# Tuning a minibinder against ribonuclease VapC

The target is ribonuclease VapC from Pyrodictiaceae.

Target sequence: MIYVDTNVVVSYVNRRDPLHEAAERLVARLRSRGLVASQLVVLELFAVYSRVMKVNDIELEAIVEYSLATLGARVEQVECVKLFAEAQRYAHVLRLRTLDLLHVVSAYLLGAEGIATFDRDIVAKSTTIEETLGLRVYTSPQPSNRS

Starting binder sequence: MRRRKKYTKKDYIYYFERLIKVLGKFLGEEEQEEAEEALDEYEDIIEDVDENDAEEIFRKRLRNLFKALREAREKEEEKK

Backbone model:
Amino acid sequence: MIYVDTNVVVSYVNRRDPLHEAAERLVARLRSRGLVASQLVVLELFAVYSRVMKVNDIELEAIVEYSLATLGARVEQVECVKLFAEAQRYAHVLRLRTLDLLHVVSAYLLGAEGIATFDRDIVAKSTTIEETLGLRVYTSPQPSNRS
Amino acid sequence: MRRRKKYTKKDYIYYFERLIKVLGKFLGEEEQEEAEEALDEYEDIIEDVDENDAEEIFRKRLRNLFKALREAREKEEEKK
């Protein structure tokens, strides 16, 4: 199974996102292996959509559900105390921002084969992440774009 | 601590319509057609639904819509 970062979910769902086509190609390559997200991705989707849309609580819940359903990702729970403890354990090696660190460690704790992301900091750490956690980083080359 | 306000059938009709409008920036042409059809069907069905069942029917119709939207998007992607 492949853990999907929030930016992949948003770029896949939003046809007008600059990375939409890259997200379609990435998902097409990975979907047959099973896509998974954690409660952290769910929380980030709530936060992102709450800032960019004028929606009430029912609408916000529905848009988040729509996003994950459209992608075909399952939501799996990661035990939070363990997540924070493991993130602290690997923080000095990975040297990622908090949310990036939590995503990478969430993918590891779920037993994912890899993490799909467009985050440049995670991608730059691909070798370290694979060597430390056995987790591959999947991304797409961004097409050349003059927009 | 106060819980969320209960919503009426009229509230759910309004929210279904608003949701489709908000989703519109995410939807392709075929998905938009599916969403408009789903709204028309929902408006017809909800008139006969008991007030106590309104939330259950809303959530069920949304799940059905989201499945249809995913199928429509997959068809468009297969043409590429």

Every structure and outcome here comes from computer prediction, and none has been confirmed by experiment.

## Helical contacts and charged edges

The starting binder is our first working design. Its Tyr12 rests on the target's Ile58, its Leu69 on the target's Tyr66, and its Arg70 on the target's Thr70, near the like-charged Arg31. What happens with Tyr12Phe, Leu69Ile and Arg70Gln together? Computed binding holds level, and the working design stays. Phe12 and Ile69 make little contact, while Gln70 lies against the target's Ala69 and Thr70. Relief from repulsion may offset the lost packing.

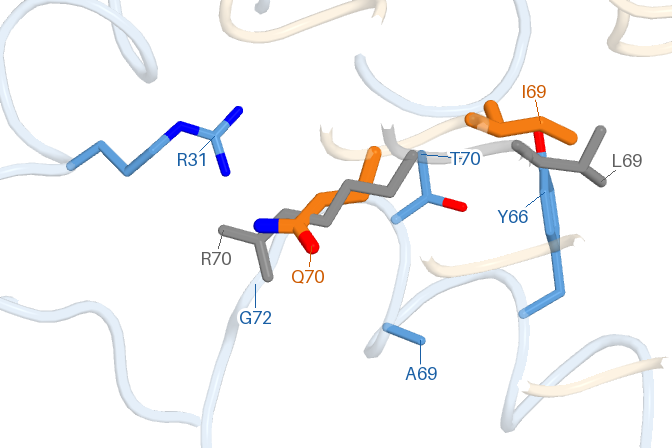
Arg70Gln and Leu69Ile near the target's Arg31, Tyr66, Ala69 and Thr70, with old side chains gray, new ones orange and target residues blue. Only one of the repeated predictions is pictured each time, with dashes for its possible hydrogen bonds; a bond that most other predictions lack is treated as absent in the text.

The binder's Arg18 forms a salt bridge with the target's Glu59 and a hydrogen bond to the backbone of its Lys54. How does Arg18Trp fare? It is predicted to be neutral and is not kept. Tryptophan still covers Glu59 and donates the hydrogen bond, so the charge appears dispensable.

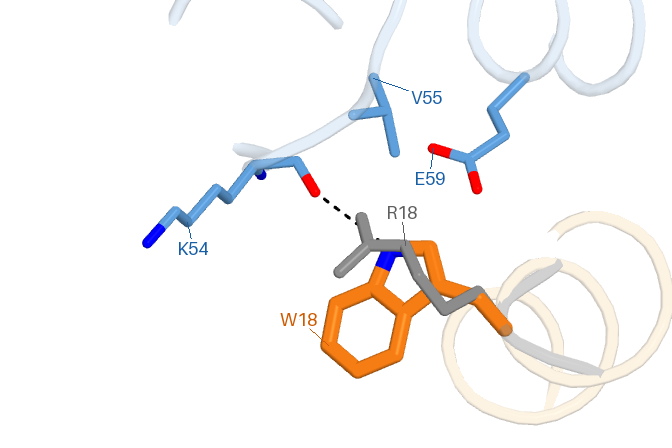
Arg18Trp beside the target's Lys54, Val55 and Glu59.

The binder's Glu77 hydrogen-bonds to the target's Tyr12 and pairs with its Arg31, but also sits against its negative Glu24. What does Glu77Ile do? Computed binding hardly moves, so glutamate stays. Isoleucine touches only Glu24, and losing attraction and repulsion together may roughly cancel.

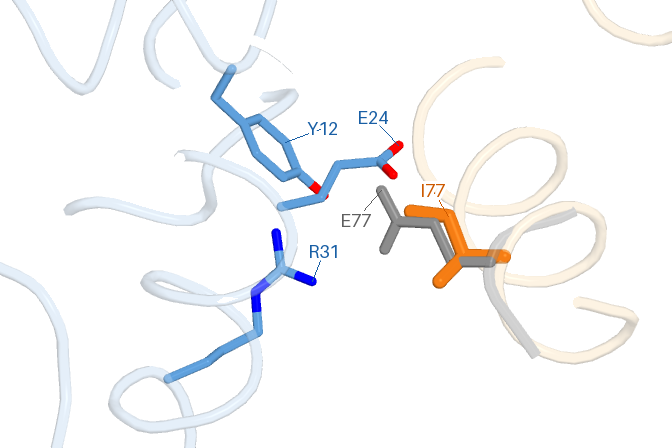
Glu77Ile among the target's Tyr12, Glu24 and Arg31.

On the binder, Leu27 leans on the target's Tyr66, Arg70 meets its Thr70, and Lys80 pairs with its Glu24. What about combining Leu27Asp, Arg70Met and Lys80Tyr? This variant is predicted to bind worse and is dropped. No reliable arrangement of the complex emerges, so new contacts cannot be read. Placing a charge against an aromatic ring could be costly, but no substitution can be singled out.

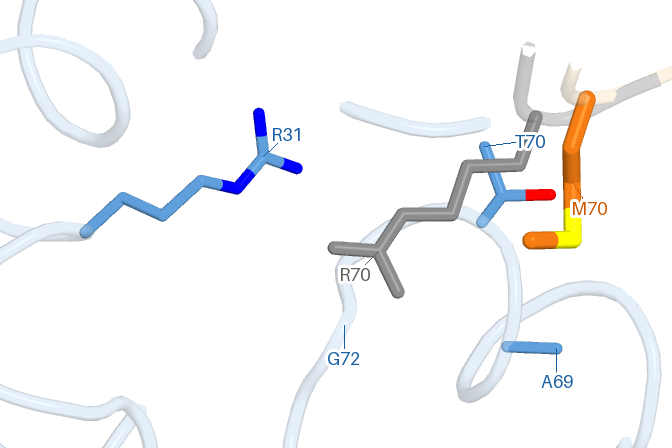
Arg70Met near the target's Arg31, Ala69, Thr70 and Gly72.

The binder's Lys25 bonds through its backbone to the target's Arg16, while Glu74 and Lys80 form salt bridges with the target's Arg31 and Glu24. What follows from Lys25Tyr, Glu74Tyr and Lys80Tyr? Computed binding goes down, and the variant is set aside. Tyr74 hydrogen-bonds to the target's Arg31 and Thr70 backbone, but Tyr25 only grazes the target and Tyr80 finds no stable partner. Those losses may outweigh the gains.

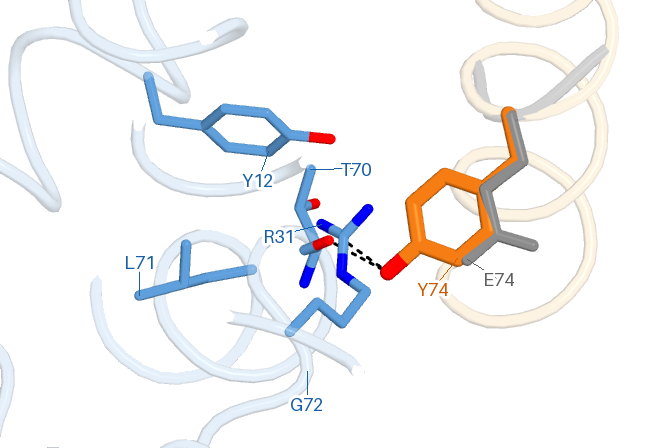
Glu74Tyr near the target's Arg31, Thr70 and Leu71.

## Around the target's Asp57 to Tyr66 stretch

The binder's Leu19 nestles against the target's Ala62 and Ile63. Does Leu19Met change anything? The substitution is predicted to be neutral, and leucine remains. Methionine keeps Ala62 and trades Ile63 for Glu59, apparently an even exchange between similar nonpolar side chains.

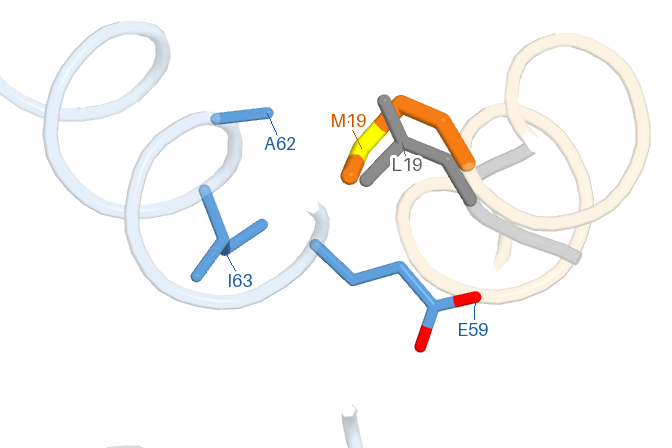
Leu19Met beside the target's Glu59, Ala62 and Ile63.

The binder's Glu31 and Glu76 both pair with the target's Arg15, and its Phe66 covers the target's Ala62, Glu65 and Tyr66. Where do Glu31Tyr, Phe66His and Glu76Lys lead? Computed binding falls steeply, and the variant is discarded. The modelled complex is too uncertain to show contacts. Arg15 loses both acidic partners while a nonpolar contact turns more polar, and either could contribute.

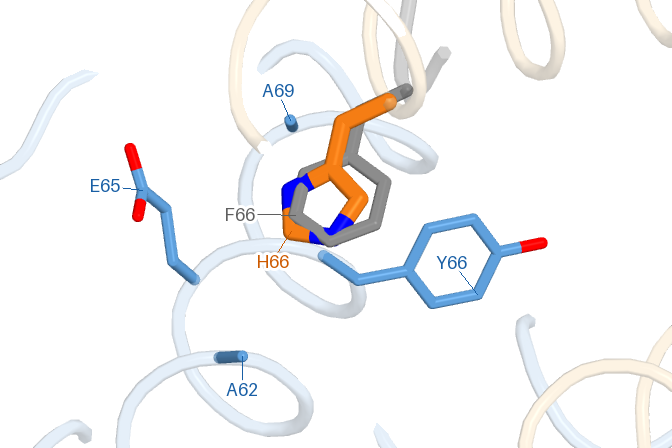
Phe66His near the target's Ala62, Glu65, Tyr66 and Ala69.

Arg4, in the binder's opening loop, forms a salt bridge with the target's Asp57. What comes of Arg4His? The variant is predicted to bind about as well, so the working design stands. Histidine makes no lasting contact, suggesting that this peripheral bridge is worth little.

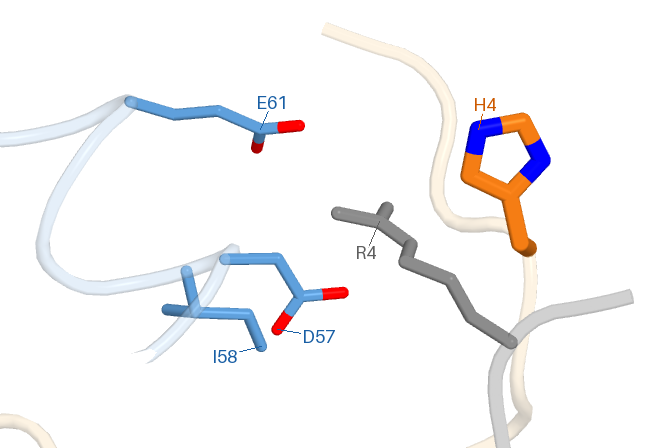
Arg4His near the target's Asp57, Ile58 and Glu61.

## Facing the target's Arg31 and Glu59

The binder's Glu74 pairs with the target's Arg31. What if Glu74Ile is made alone? Computed binding goes up, and this becomes the working design. Isoleucine lies along Arg31, and the binder's Arg70 now reaches the target's Gly72. Arginine has a nonpolar stem as well as a charged tip, and covering it may be worth more than an exposed salt bridge, especially with the binder's Glu77 still supplying one.

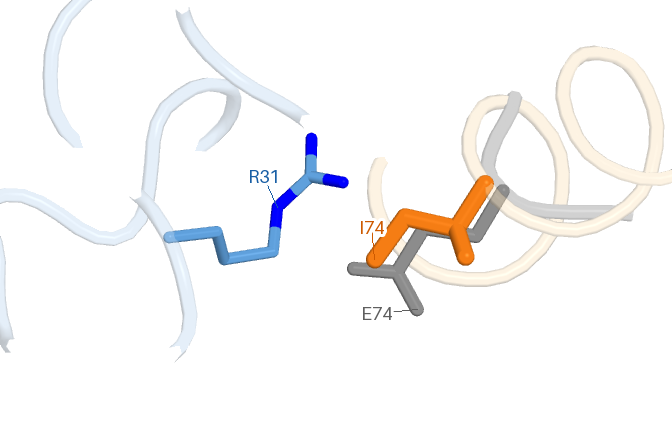
Glu74Ile beside the target's Arg31.

The binder's Tyr15 rests against the target's Ile58. How does the smaller ring of Tyr15His do? It is predicted to be beneficial and joins Ile74 in the working design. Histidine keeps the Ile58 contact and adds hydrogen bonds to the target's Asn56 and Glu59. Its ring nitrogens probably suit this polar rim around a nonpolar residue.

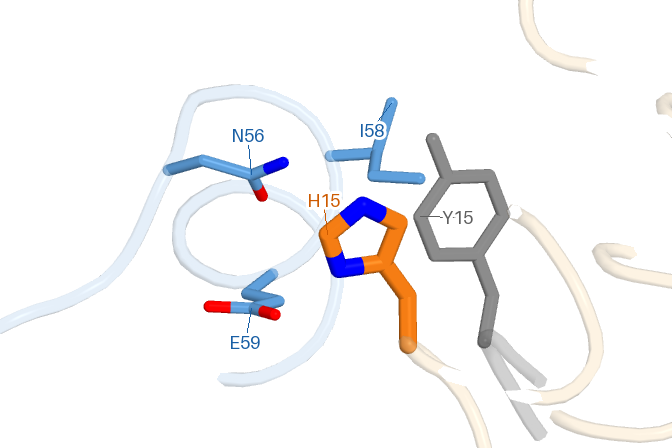
Tyr15His among the target's Asn56, Ile58 and Glu59.

The binder's Glu77 still sits among the target's Tyr12, Glu24 and Arg31. What does reversing its charge with Glu77Arg bring? The variant is predicted to bind far worse and is abandoned. Arginine touches Glu24 without forming a salt bridge, the bonds to Tyr12 and Arg31 vanish, and the binder's Lys80 loses Glu24. Since isoleucine was tolerated earlier, the likely problem is a long, positive side chain near Arg31.

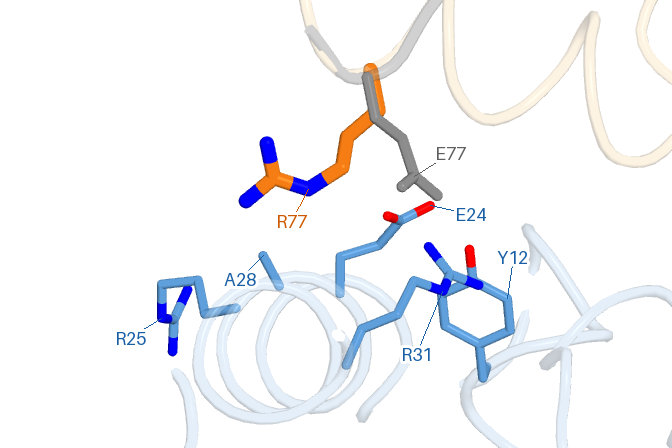
Glu77Arg near the target's Tyr12, Glu24, Arg25 and Arg31.

The binder's Arg70, also near the target's Arg31, now touches the target's Thr70 and Gly72 and bonds to its Ala69 backbone. What is the effect of Arg70Tyr? Computed binding is essentially unchanged, and arginine stays. Tyrosine keeps the packing but sheds both the repulsion and the hydrogen bond, plausibly a balanced trade.

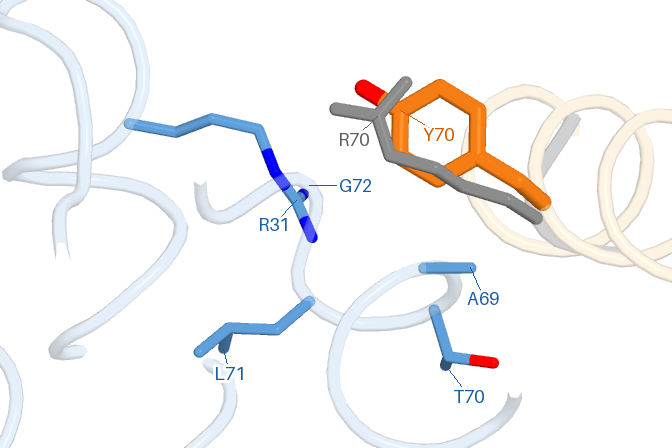
Arg70Tyr near the target's Arg31, Ala69, Thr70 and Gly72.

## Across the target's Ile58, Tyr66 and Val13

The binder's Leu62 only brushes the target's Ala62. What does the extra bulk of Leu62Trp do? It is predicted to be deleterious and is left behind. Tryptophan reaches the target's Ile58, Ala62 and Glu65, even hydrogen-bonding to the last, while the binder's Leu27 leaves the target's Tyr66. The contacts do not readily explain the decline, though the large ring may disturb the fit.

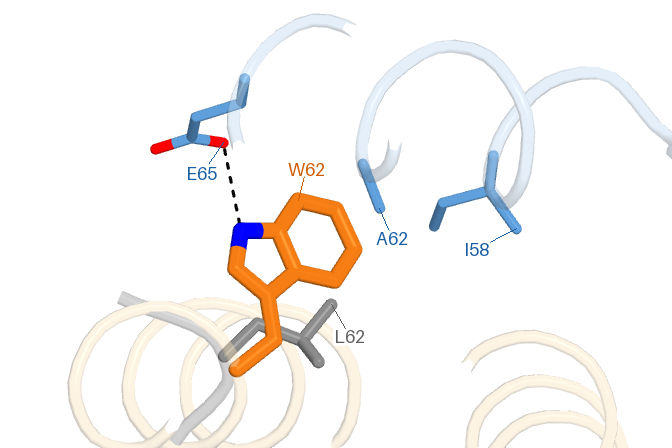
Leu62Trp against the target's Ile58, Ala62 and Glu65.

The binder's Arg73 hydrogen-bonds to the target's Tyr66 and to the backbone of its Tyr12 and Val13, and touches its Thr70, all close to its positive Arg15. How does the uncharged Arg73Gln compare? Computed binding drops sharply, so arginine is retained. Glutamine keeps only a contact with Tyr12. Arginine's reach and multiple hydrogen-bond donors seem to matter much more than the nearby like charge.

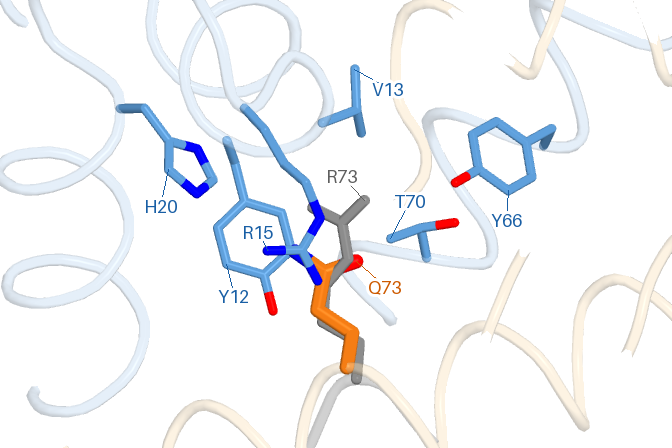
Arg73Gln near the target's Tyr12, Val13, Arg15, Tyr66 and Thr70.

Tyr7, in the binder's opening loop, hydrogen-bonds to the target's Asn56 and Asp57 and lies against its Ile58. What about Tyr7Trp? This variant is predicted to bind much worse and is not adopted. Tryptophan touches Asn56 and Ile58 but makes neither hydrogen bond, and the binder's Tyr12 and His15 both lose Ile58. Tyrosine's hydroxyl and narrower ring probably hold this cluster in place.

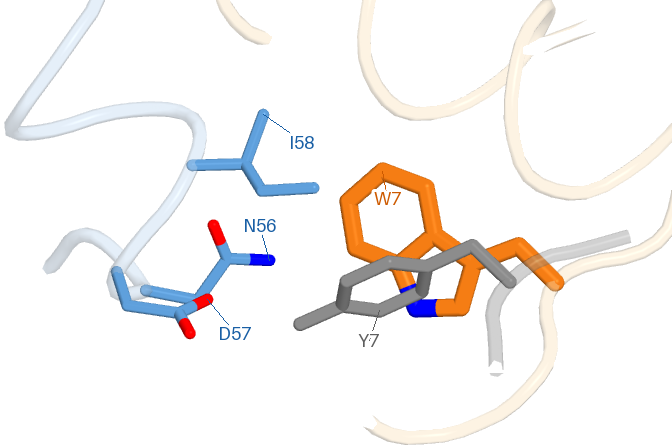
Tyr7Trp beside the target's Asn56, Asp57 and Ile58.

The binder's Leu19 touches the target's Glu59, Ala62 and Ile63. Its Phe26 sits among the target's Val13, Asn14, Met53 and Tyr66, and its Phe66 covers the target's Ala62, Glu65 and Tyr66. What results from Leu19Val, Phe26Trp and Phe66Tyr together? Computed binding rises, and all three enter the working design.

Trp26 additionally reaches the target's Tyr49 and Ile63, and the binder's new Tyr66 hydrogen-bonds to the target's Ala62 backbone. Val19 gives up Ile63, which the binder's Val22 and Leu23 now touch. A better-filled nonpolar pocket and an added hydrogen bond are plausible causes, but the credit cannot be divided.

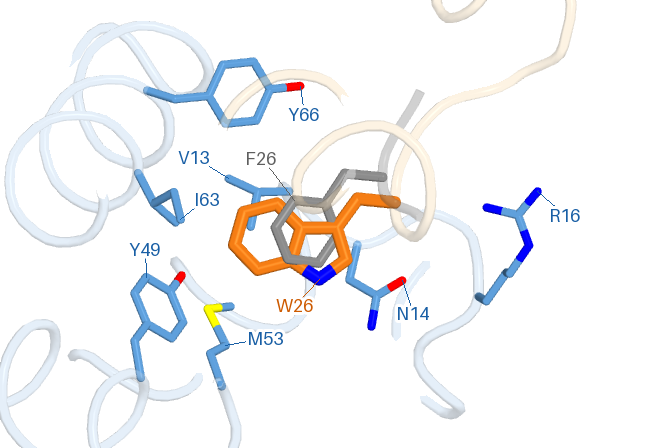
Phe26Trp among the target's Val13, Asn14, Tyr49, Met53, Ile63 and Tyr66.

## Around the target's Arg15, Arg16 and Asp57

The binder's Lys25 bonds to the target's Arg16 through its backbone. What happens when Lys25Gly removes the side chain? The predicted effect is neutral, and lysine stays. Glycine makes the same bond, so the lysine side chain seems to add little.

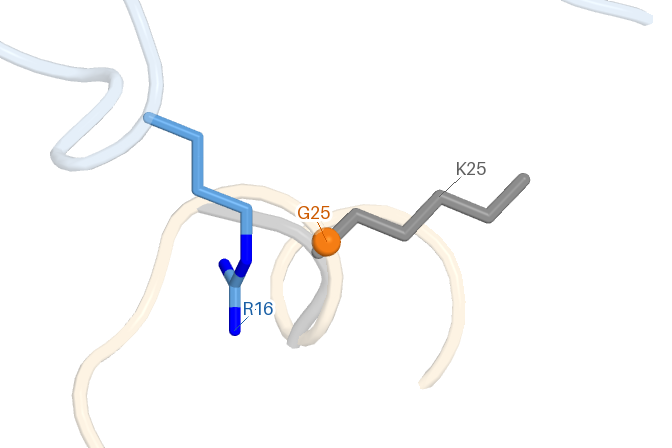
Lys25Gly beside the target's Arg16.

The binder's Arg2 has no consistent partner on the target. Does Arg2Ile make a difference? Computed binding stays where it was, as does the working design. Isoleucine finds no partner either, as expected for a position outside the interface.

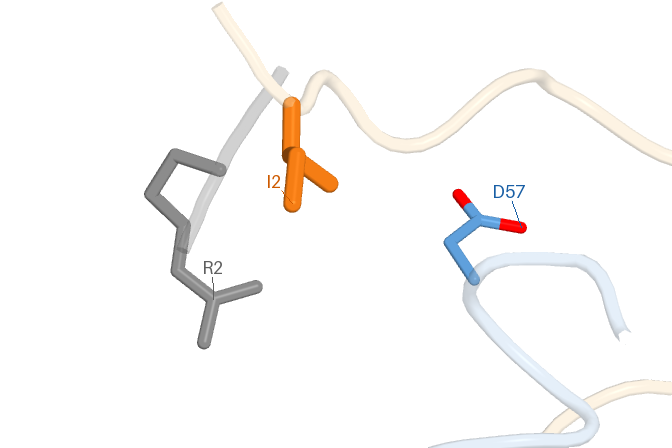
Arg2Ile near the target's Asp57, with the old binder superimposed on the new pose.

The binder's Glu31 pairs with the target's Arg15, while its Leu62 and Leu69 just skim the target's Ala62 and Tyr66. How do Glu31Gln, Leu62Pro and Leu69Ile fare together? They are predicted to be strongly deleterious and are dropped. Ile69 settles against Tyr66, but Gln31 scarcely reaches Arg15, Pro62 makes no steady contact, and the binder's Phe58 loses the target's Ile58. Proline may distort the helix and the lost salt bridge may add to the cost, though neither is tested alone.

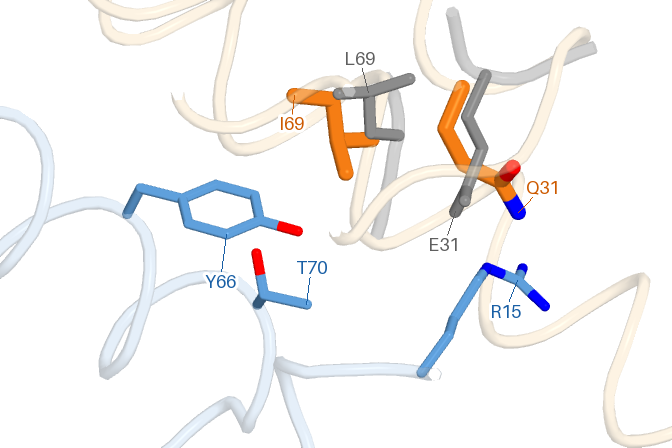
Glu31Gln and Leu69Ile near the target's Arg15, Tyr66 and Thr70.

## What VapC wants from a binder

The best design carries Tyr15His, Leu19Val, Phe26Trp, Phe66Tyr and Glu74Ile. It is predicted to bind far better than the starting binder, with a confidently modelled interface.

Final binder sequence: MRRRKKYTKKDYIYHFERVIKVLGKWLGEEEQEEAEEALDEYEDIIEDVDENDAEEIFRKRLRNLYKALREARIKEEEKK

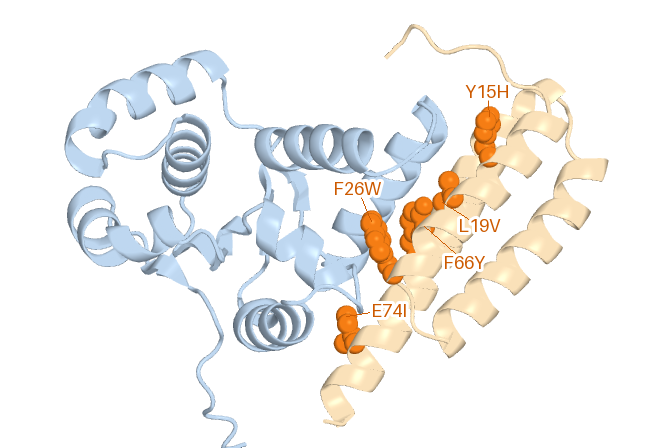
The final complex, with the target pale blue, the binder pale orange and side chains that differ from the start as orange spheres.

The predictions favor side chains that both pack and hydrogen-bond: tyrosine at binder position 7 and histidine at 15 around the target's Asn56 to Glu59, and arginine at 73 against the target's Tyr12 backbone. They also favor isoleucine at 74 along the target's Arg31. In the nonpolar center, around the target's Ile63 and Tyr66, they support Val19, Trp26 and Tyr66 on the binder as a set. Binder positions 2, 4, 18, 25 and 70 each tolerate the single substitution tried.

The predictions argue against arginine at binder position 77, tryptophan at 7 or 62, and shortening Arg73 to glutamine. More tentatively, since the evidence comes from combined substitutions, they favor keeping proline out of the helix at 62, acids at 31 and 76 facing the target's Arg15, and lysine at 80 facing its Glu24.